# Fitting a nanobody to a helical face of an Hsp90 cochaperone

A binder that covers a mixed surface must bury greasy side chains without stranding the charges between them. This site, on an Hsp90 cochaperone from Rhabditida, posed that problem: its helices and a terminal loop set leucines, isoleucines and methionines among glutamates and arginines. All structures and binding effects described here were computed, and none was tested by experiment.

Target sequence: MREWTKAKRAYEDALTIDPSNVEAIEGLRNCFRSNDEDPEKARERALEDPEVQAILRDPGMRLLLEQMSQDPGAVREHLQIPDIAAKLLKLREAGIIQMR

Starting nanobody: EVQLVESGGGLVQPGGSLRLSCAASGFTSRLLVLAWFRQAPGKEREGVSGILSRYGIAYYADSVKGRFTISSDNAKNTVYLQMNSLRPEDTAVYYCARLPREPLGGLLPSDVDYWGKGTLVTVSS

Predicted complex (target, then binder):
């Protein structure tokens, strides 16, 4: 887990600098695919992540997720708040949510 | 074998209530994104309500807010849709659906990876 997280962050940082970085794109794809023969097992593994659990148990985040699930405007509004955006990115990377 | 089995549909008068059930089996995950869609005659299939089952995070289409309540029994992998104050425009085939992820910004049929067979709800005098 810890080594996967560091590798993933390094690839993501490289893509921030150069979005067309082929090594970073391939590395990130491999991080998501290396253990994902069964999508349901991958989801279960992400749910065991304490950070993901904390986000999903937070009453404020639960309310925001409820608002955002049905309202594209609410999604745009909340992404402007850096702390919320970071938590949403974590959930997306964990395979819990899908951003449009 | 993955299955979604709906029940609880029927004929009801305007203002009445129905409770739909969806039993999910064959999934190995403790977290399911389950949803109800509906399709009225001549219309596109549309999202009604969804739930992130383990956490109980629920959402609703504007047209049903305040009238419909989604809930789950995680021990049975079953999701319920309590439909109150029913109107003729609620007449449709209701489908249970599983999504791999909770979609933000709207519940679309393209988000679904498993569909149930549907159960008919008719709201008529």
């Amino acid at each position: 887990m810890r080594e996967w997280t560091k590798a993933k962050r390094a690839y993501e940082d490289a893509l921030t600098i150069d979005p067309s970085n082929v090594e970073a794109i391939e590395g990130l794809r491999n991080c998501f695919r290396s253990n994902d023969e069964d999508p349901e097992k991958a989801r279960e593994r992400a749910l065991e992540d304490p950070e993901v659990q904390a986000i999903l148990r937070d009453p404020g985040m639960r309310l925001l997720l409820e608002q955002m699930s049905q309202d594209p405007g609410a999604v745009r509004e909340h992404l402007q708040i850096p702390d919320i955006a970071a938590k949403l990115l974590k959930l997306r990377e964990a395979g819990i949510i899908q951003m449009r | 074998e993955v299955q979604l089995v709906e029940s609880g549909g029927g004929l009801v008068q305007p203002g009445g209530s129905l409770r739909l059930s969806c039993a999910a089996s064959g999934f190995t995950s403790r977290l399911l994104v389950l949803a109800w869609f509906r399709q009225a005659p001549g219309k596109e299939r549309e999202g009604v309500s969804g739930i992130l089952s383990r956490y109980g995070i629920a959402y609703y289409a504007d047209s049903v807010k305040g009238r419909f309540t989604i809930s789950s029994d995680n021990a049975k992998n079953t999701v319920y849709l309590q439909m109150n104050s029913l109107r003729p425009e609620d007449t449709a085939v209701y489908y249970c659906a599983r999504l791999p992820r909770e979609p933000l910004g709207g519940l679309l049929p393209s988000d679904v990876d498993y569909w149930g067979k549907g159960t008919l709800v008719t709201v008529s005098s």

Numbering runs sequentially along each chain rather than following an antibody scheme. Mutated residues always belong to the binder, and the residues they contact belong to the target. Each mutant was built on, and compared with, the best design so far.

## 1. Arg101Gln + Glu102Asp + Leu104Phe

In CDR3, Arg101 lay against target Gly95, Ile97 and Gln98. Glu102 hydrogen-bonded to Ser69 and paired its backbone with Ile96 and Gln98, while Leu104 nestled against Met68, Ile97 and Met99. Engineered into the starting design, these mutations greatly loosened predicted binding. No reliable binding arrangement emerged, and no single change could be blamed.

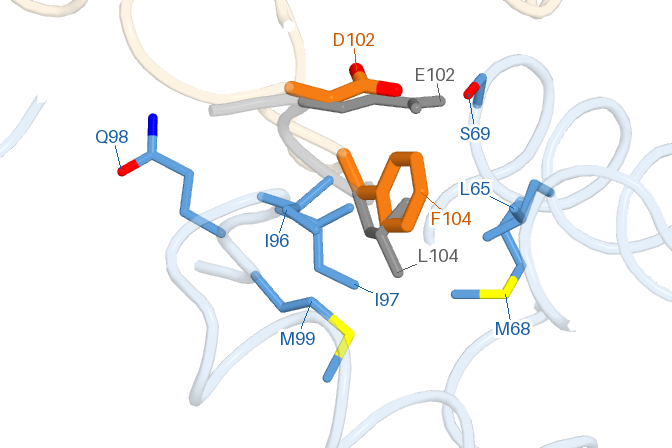
Leu104Phe and Glu102Asp, with old side chains in gray and new ones in orange, near target Met68, Ser69 and Ile97 in blue. In every panel, a dashed line is a polar contact in that particular model; a bond that most other predictions lack is treated as absent in the text.

## 2. Arg54Glu + Tyr55Phe + Ala58Thr

In CDR2, Arg54 had no consistent partner, Tyr55 rested on target Leu56 and Arg57, and Ala58 only grazed Glu66. With these mutations, the binder was predicted to end up binding better, and this became the best design so far. Phe55 settled against Leu47 and Leu56, Thr58 hydrogen-bonded to Glu66, and Glu54 still lacked a steady contact. The added hydrogen bond or the less polar ring may have helped, but their effects were not separated.

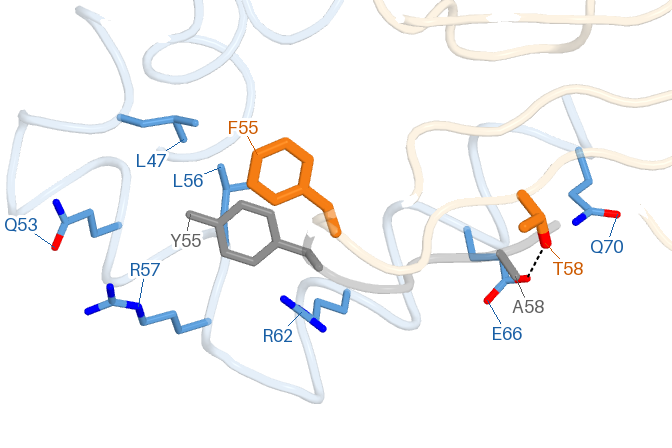
Tyr55Phe and Ala58Thr near target Leu47, Leu56 and Glu66.

## 3. Pro100Arg

Pro100 leaned on target Pro39, and its backbone hydrogen-bonded to Arg43. Pro100Arg appeared detrimental to predicted binding. The backbone bond survived, but the contact with Pro39 disappeared. Proline restricts its own backbone, so losing it may also have relaxed a useful bend in CDR3.

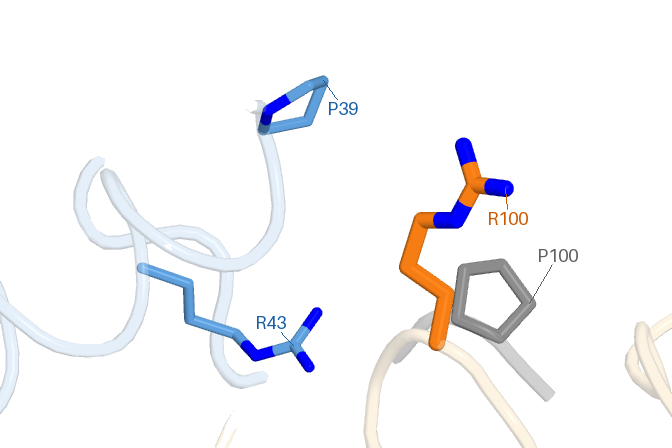
Pro100Arg beside target Pro39 and Arg43.

## 4. Ile57Thr

Ile57 made a nonpolar contact with target Leu65. Introducing Ile57Thr preserved predicted binding, without displacing the best design so far. Threonine touched Glu66 instead, suggesting that this position tolerated a smaller, more polar branched side chain.

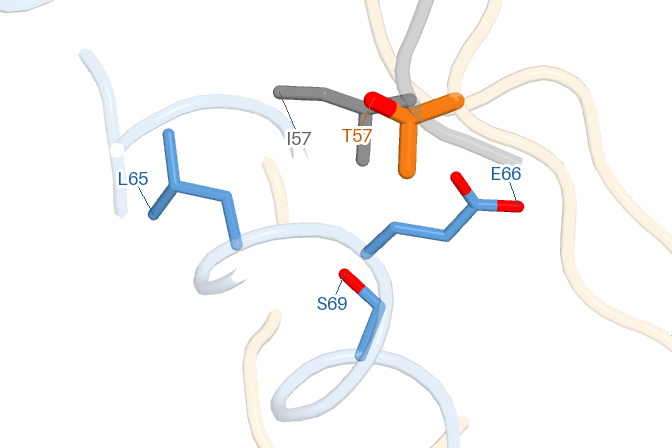
Ile57Thr near target Leu65, Glu66 and Ser69.

## 5. Pro100Trp

This mutation again replaced the proline that met target Pro39 and Arg43. As for Pro100Trp, the binder ended up binding far worse in the prediction, with no dependable placement on the target. Together with the arginine result, this suggested a need for proline's compactness, its rigidity, or both.

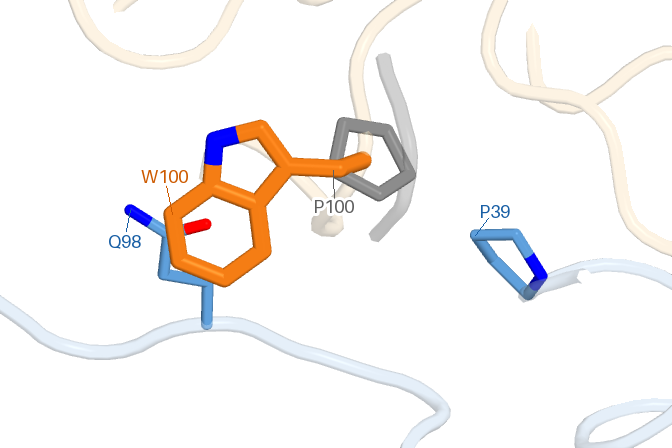
Pro100Trp laid onto the earlier design's pose, near target Pro39 and Gln98.

## 6. Ser29Asn + Leu31Asn + Leu108Lys

In CDR1, Ser29 hydrogen-bonded to target Glu44, and Leu31 touched Glu44 while its backbone bonded to Arg43. In CDR3, Leu108 lay against target Arg100. The combination appeared highly detrimental to predicted binding, and the complex could not be modeled with confidence. Removing hydrophobic surface or bringing lysine near an arginine could each have contributed.

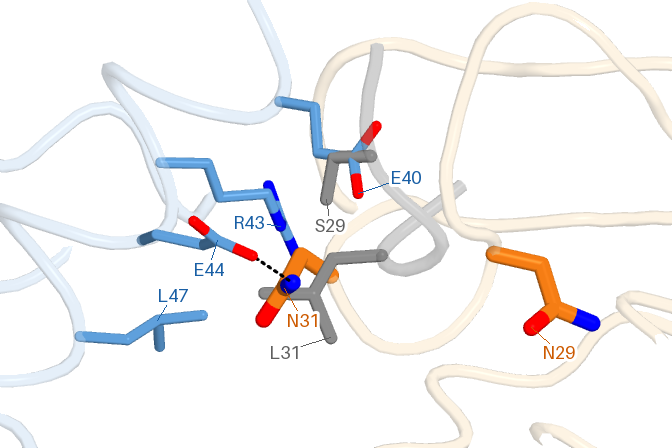
Leu31Asn and Ser29Asn near target Glu40, Arg43, Glu44 and Leu47.

## 7. Ser29Asp + Phe55Met + Arg101Asp

Ser29 sat against target Glu40 and Glu44, Phe55 covered Leu47 and Leu56, and Arg101 ran along Gly95, Ile97 and Gln98. Built into the best design so far, these mutations sharply loosened predicted binding and left the docking uncertain. Aspartate at position 29 would face like charges, and at 101 it would lack arginine's reach, although neither explanation was tested alone.

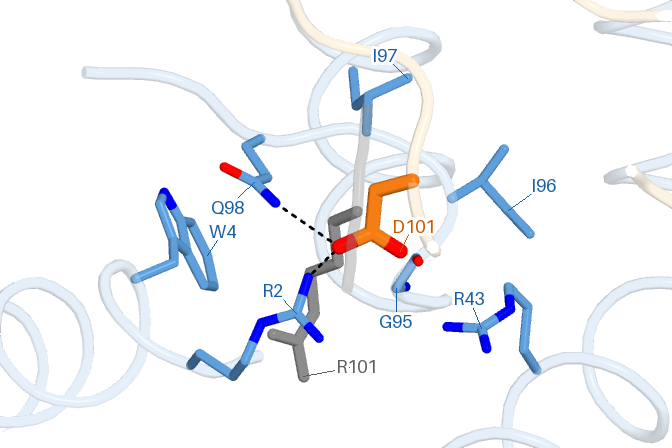
Arg101Asp near target Arg43, Gly95, Ile97 and Gln98.

## 8. Gly105Trp

Gly105 formed a backbone-to-backbone hydrogen bond with target Met68. With Gly105Trp, the binder was expected to bind worse. The indole ring reached Pro72, Val75, Met99 and Arg100, but the backbone bond was lost. Glycine probably allowed a close approach that the extra packing could not replace.

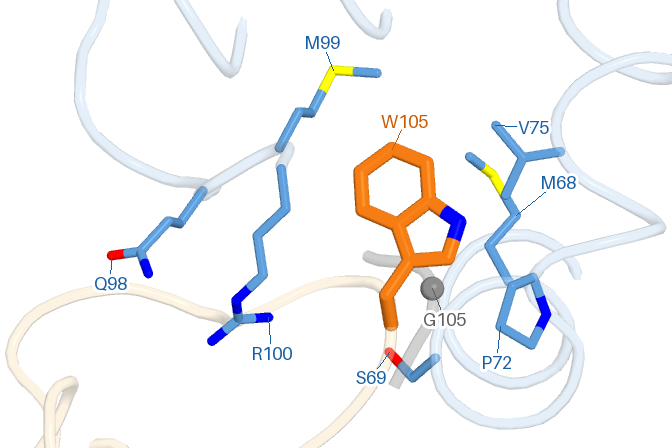
Gly105Trp among target Met68, Pro72, Val75, Met99 and Arg100.

## 9. Phe55Gly + Arg98Tyr + Gly105Asn

Phe55 contacted the target's Leu47 and Leu56, Arg98 formed a salt bridge with Glu40, and Gly105 bonded to the Met68 backbone. This set appeared severely detrimental to computed binding, yielding no trustworthy complex. Losing Gly105 fitted the tryptophan result, but the ring and the positive charge had been removed too.

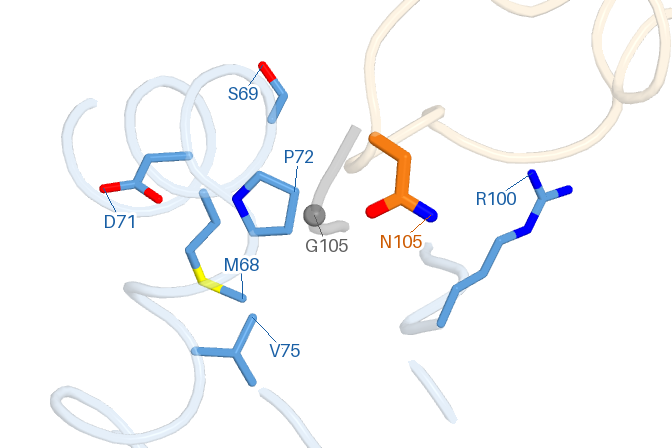
Gly105Asn near target Met68, Ser69, Pro72 and Val75.

## 10. Glu54Lys + Arg98Tyr + Leu104Ile

Glu54 had no steady partner, Arg98 paired with target Glu40, and Leu104 sat against Met68, Ile97 and Met99. Together, these mutations loosened predicted binding. Ile104 kept leucine's contacts and Lys54 found no partner, while Tyr98 exchanged the salt bridge for a hydrogen bond to Arg43. That lost charge pair was the most visible suspect, though not an isolated one.

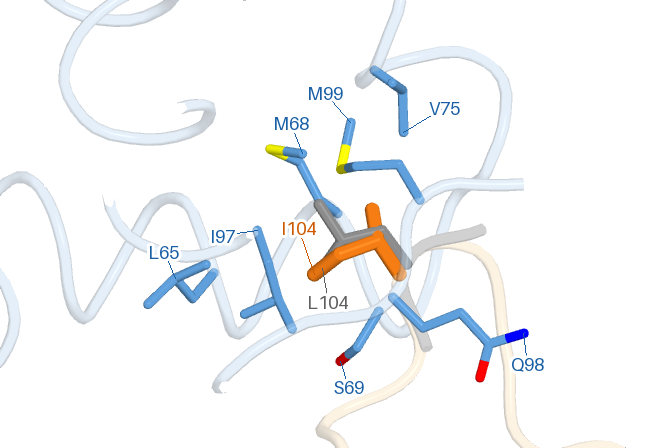
Leu104Ile near target Met68, Ile97 and Met99.

## 11. Asp111Glu

Asp111 formed a salt bridge with target Arg100. As for Asp111Glu, the modeled binder ended up binding far worse. Glutamate kept the bridge and also touched Gln98, so the contacts did not explain the drop. Conserving a charge was evidently not enough.

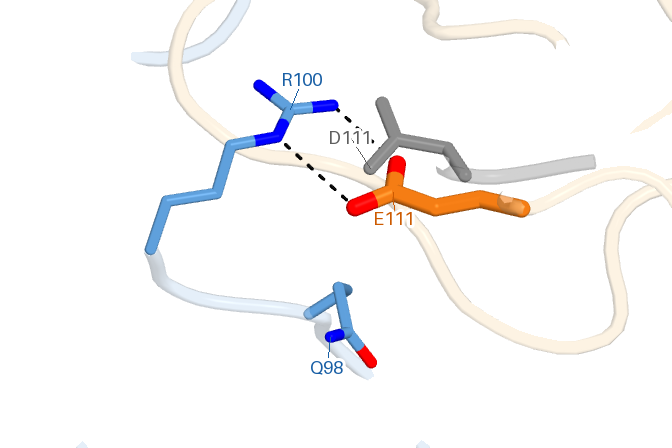
Asp111Glu beside target Gln98 and Arg100.

## 12. Phe55Leu + Leu104Ile + Gly105Val

Phe55 and Leu104 occupied separate hydrophobic patches, around target Leu56 and Met68, and Gly105 bonded to the Met68 backbone. These mutations appeared strongly detrimental to predicted binding, and no convincing complex formed in the model. Because Ile104 had retained its contacts in mutant 10, a branched valine in place of glycine seemed a likelier cause, though this remained unproven.

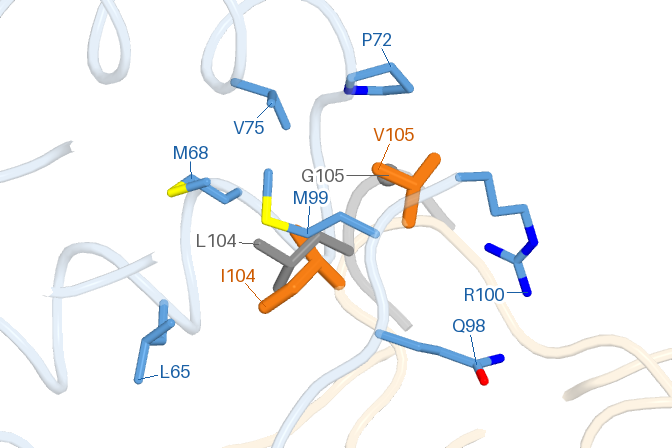
Leu104Ile and Gly105Val near target Met68, Pro72, Val75 and Met99.

## 13. Pro103Ser

Pro103 only brushed target Ser69, Gln98 and Arg100. The Pro103Ser mutation preserved predicted binding and was not carried forward. Serine gained a hydrogen bond to Gln98, while binder Leu104 lost its backbone bond to Arg100, so the changes may have canceled.

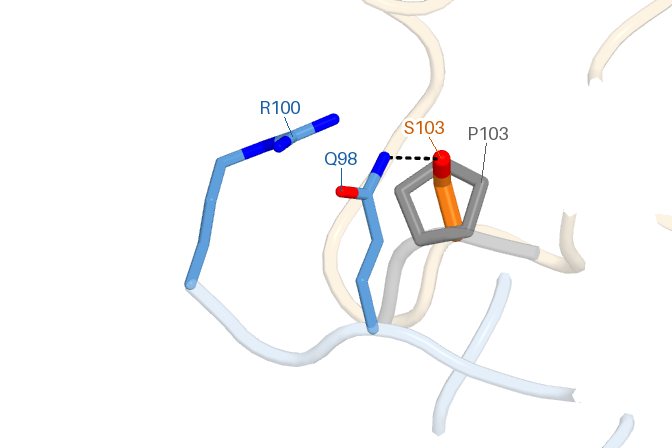
Pro103Ser beside target Gln98 and Arg100.

## 14. Phe55Leu + Arg98Lys + Leu104Lys

Phe55 rested on target Leu47 and Leu56, Arg98 bridged to Glu40, and Leu104 filled the space by Met68, Ile97 and Met99. With all three replaced, the binder was predicted to bind far worse and could not be placed reliably. Burying lysine among nonpolar side chains is costly, making Leu104Lys a plausible but unconfirmed cause.

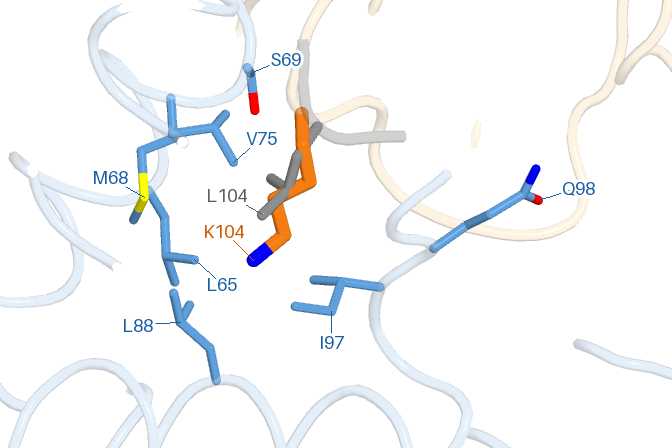
Leu104Lys laid onto the earlier design's pose, near target Leu65, Met68, Val75 and Ile97.

## 15. Glu102Leu

Glu102 hydrogen-bonded to target Ser69, lay against Ile97, and paired its backbone with Ile96 and Gln98. Glu102Leu appeared highly beneficial to predicted binding, giving a new best design so far. Leucine gave up the Ser69 bond but kept the backbone pairing and the Ile97 contact, and binder Arg101 gained a hydrogen bond to Gln98. A carboxylate beside isoleucine probably paid more to shed its water than its hydrogen bond returned, a cost that leucine avoided.

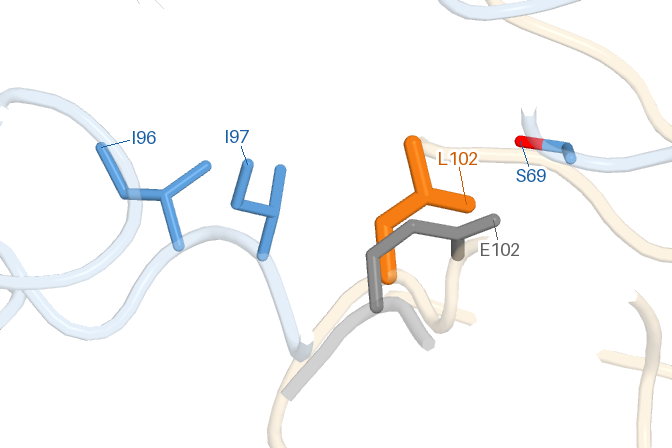
Glu102Leu beside target Ser69, Ile96 and Ile97.

## 16. Thr58Gln

In the design now carrying Leu102, Thr58 hydrogen-bonded to target Glu66 through its backbone. Engineered into it, Thr58Gln preserved predicted binding and was not retained. Glutamine made the same bond, as one might expect of an interaction that did not use the side chain.

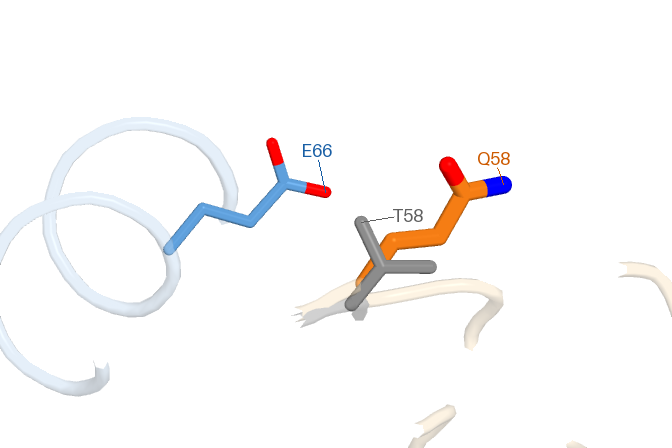
Thr58Gln beside target Glu66.

## 17. Thr58Asn + Gly106Leu + Asp111Asn

Thr58 bonded to target Glu66, and the Gly106 backbone to Ser69 and Arg100. Asp111 engaged Gln98 and formed a salt bridge with Arg100. As for this combination, the binder ended up with far worse predicted binding. Asn58 kept its backbone bond, but Leu106 and Asn111 made only glancing contacts, and binder Leu104 and Leu108 also let go of Arg100. Added bulk, lost charge or both had probably undone the network around that arginine.

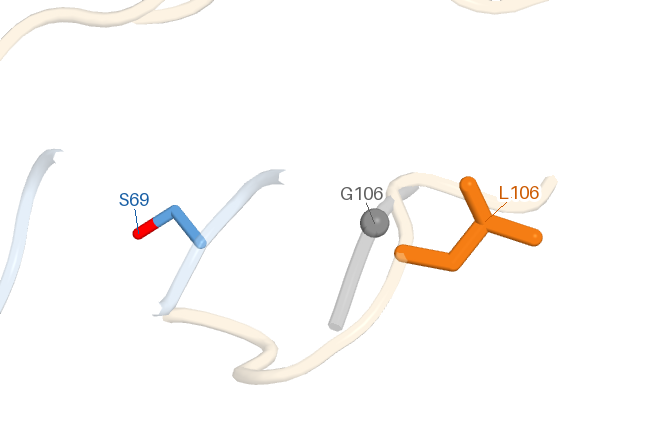
Gly106Leu beside target Ser69.

## 18. Phe55Ala

Phe55 now spread over target Leu47, Gln53, Leu56 and Arg57, with its backbone bonded to Arg62. Phe55Ala appeared inconsequential for predicted binding, and the best design so far stayed unchanged. The backbone bond remained while the ring's contacts vanished. Elsewhere, binder Glu54 lost a salt bridge it had acquired with Arg57, and binder Arg30 gained one with Glu44, perhaps in compensation. The ring seemed dispensable here, a caution against blaming position 55 for the earlier combined losses.

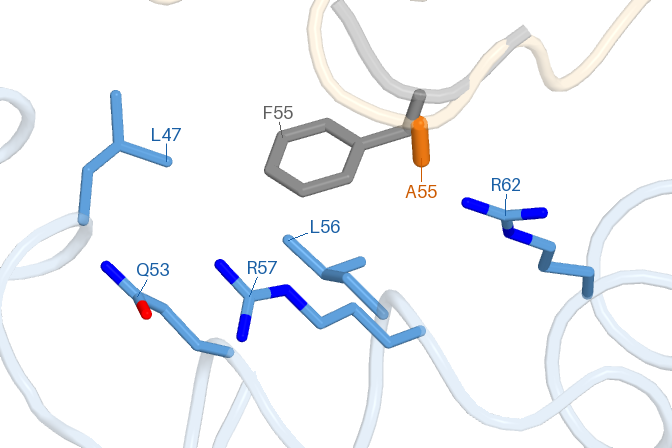
Phe55Ala near target Leu47, Leu56, Arg57 and Arg62.

## What this target wants from a binder

The best design overall carried Arg54Glu + Tyr55Phe + Ala58Thr + Glu102Leu. It was predicted to bind far better than the starting nanobody, with moderate confidence in the modeled interface.

Final nanobody: EVQLVESGGGLVQPGGSLRLSCAASGFTSRLLVLAWFRQAPGKEREGVSGILSEFGITYYADSVKGRFTISSDNAKNTVYLQMNSLRPEDTAVYYCARLPRLPLGGLLPSDVDYWGKGTLVTVSS

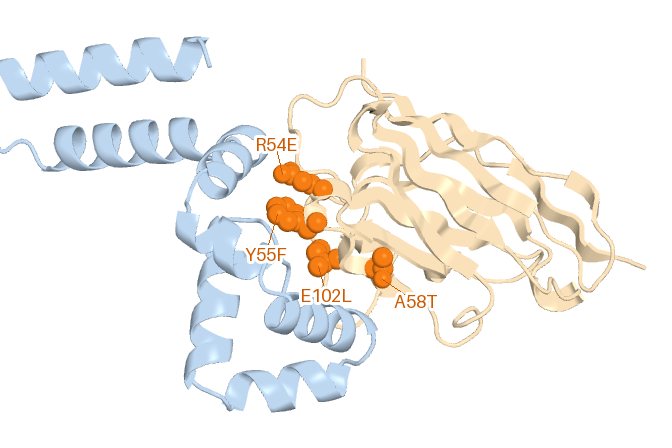
The whole final complex, with the target in pale blue, the binder in pale orange and the side chains that differ from the start as orange spheres.

The predictions favor a CDR3 that pairs its backbone with target Ile96, Gln98, Met68 and Ser69. Within that loop, they most clearly prefer leucine to glutamate at binder position 102, proline at 100, glycine at 105 and aspartate at 111, facing target Arg100. Evidence from combined mutations, which is less decisive, supports binder Arg98 opposite target Glu40, a long side chain at 101, an aliphatic one at 104 and glycine at 106.

CDR2 appears more forgiving, accepting alanine at 55, threonine at 57 and glutamine at 58, each tried separately. The predictions argue against bulk at binder positions 100 and 105 and against lengthening Asp111. More tentatively, they discourage charges in the hydrophobic patch around target Met68 and Ile97, and acidic side chains facing target Glu40 and Glu44.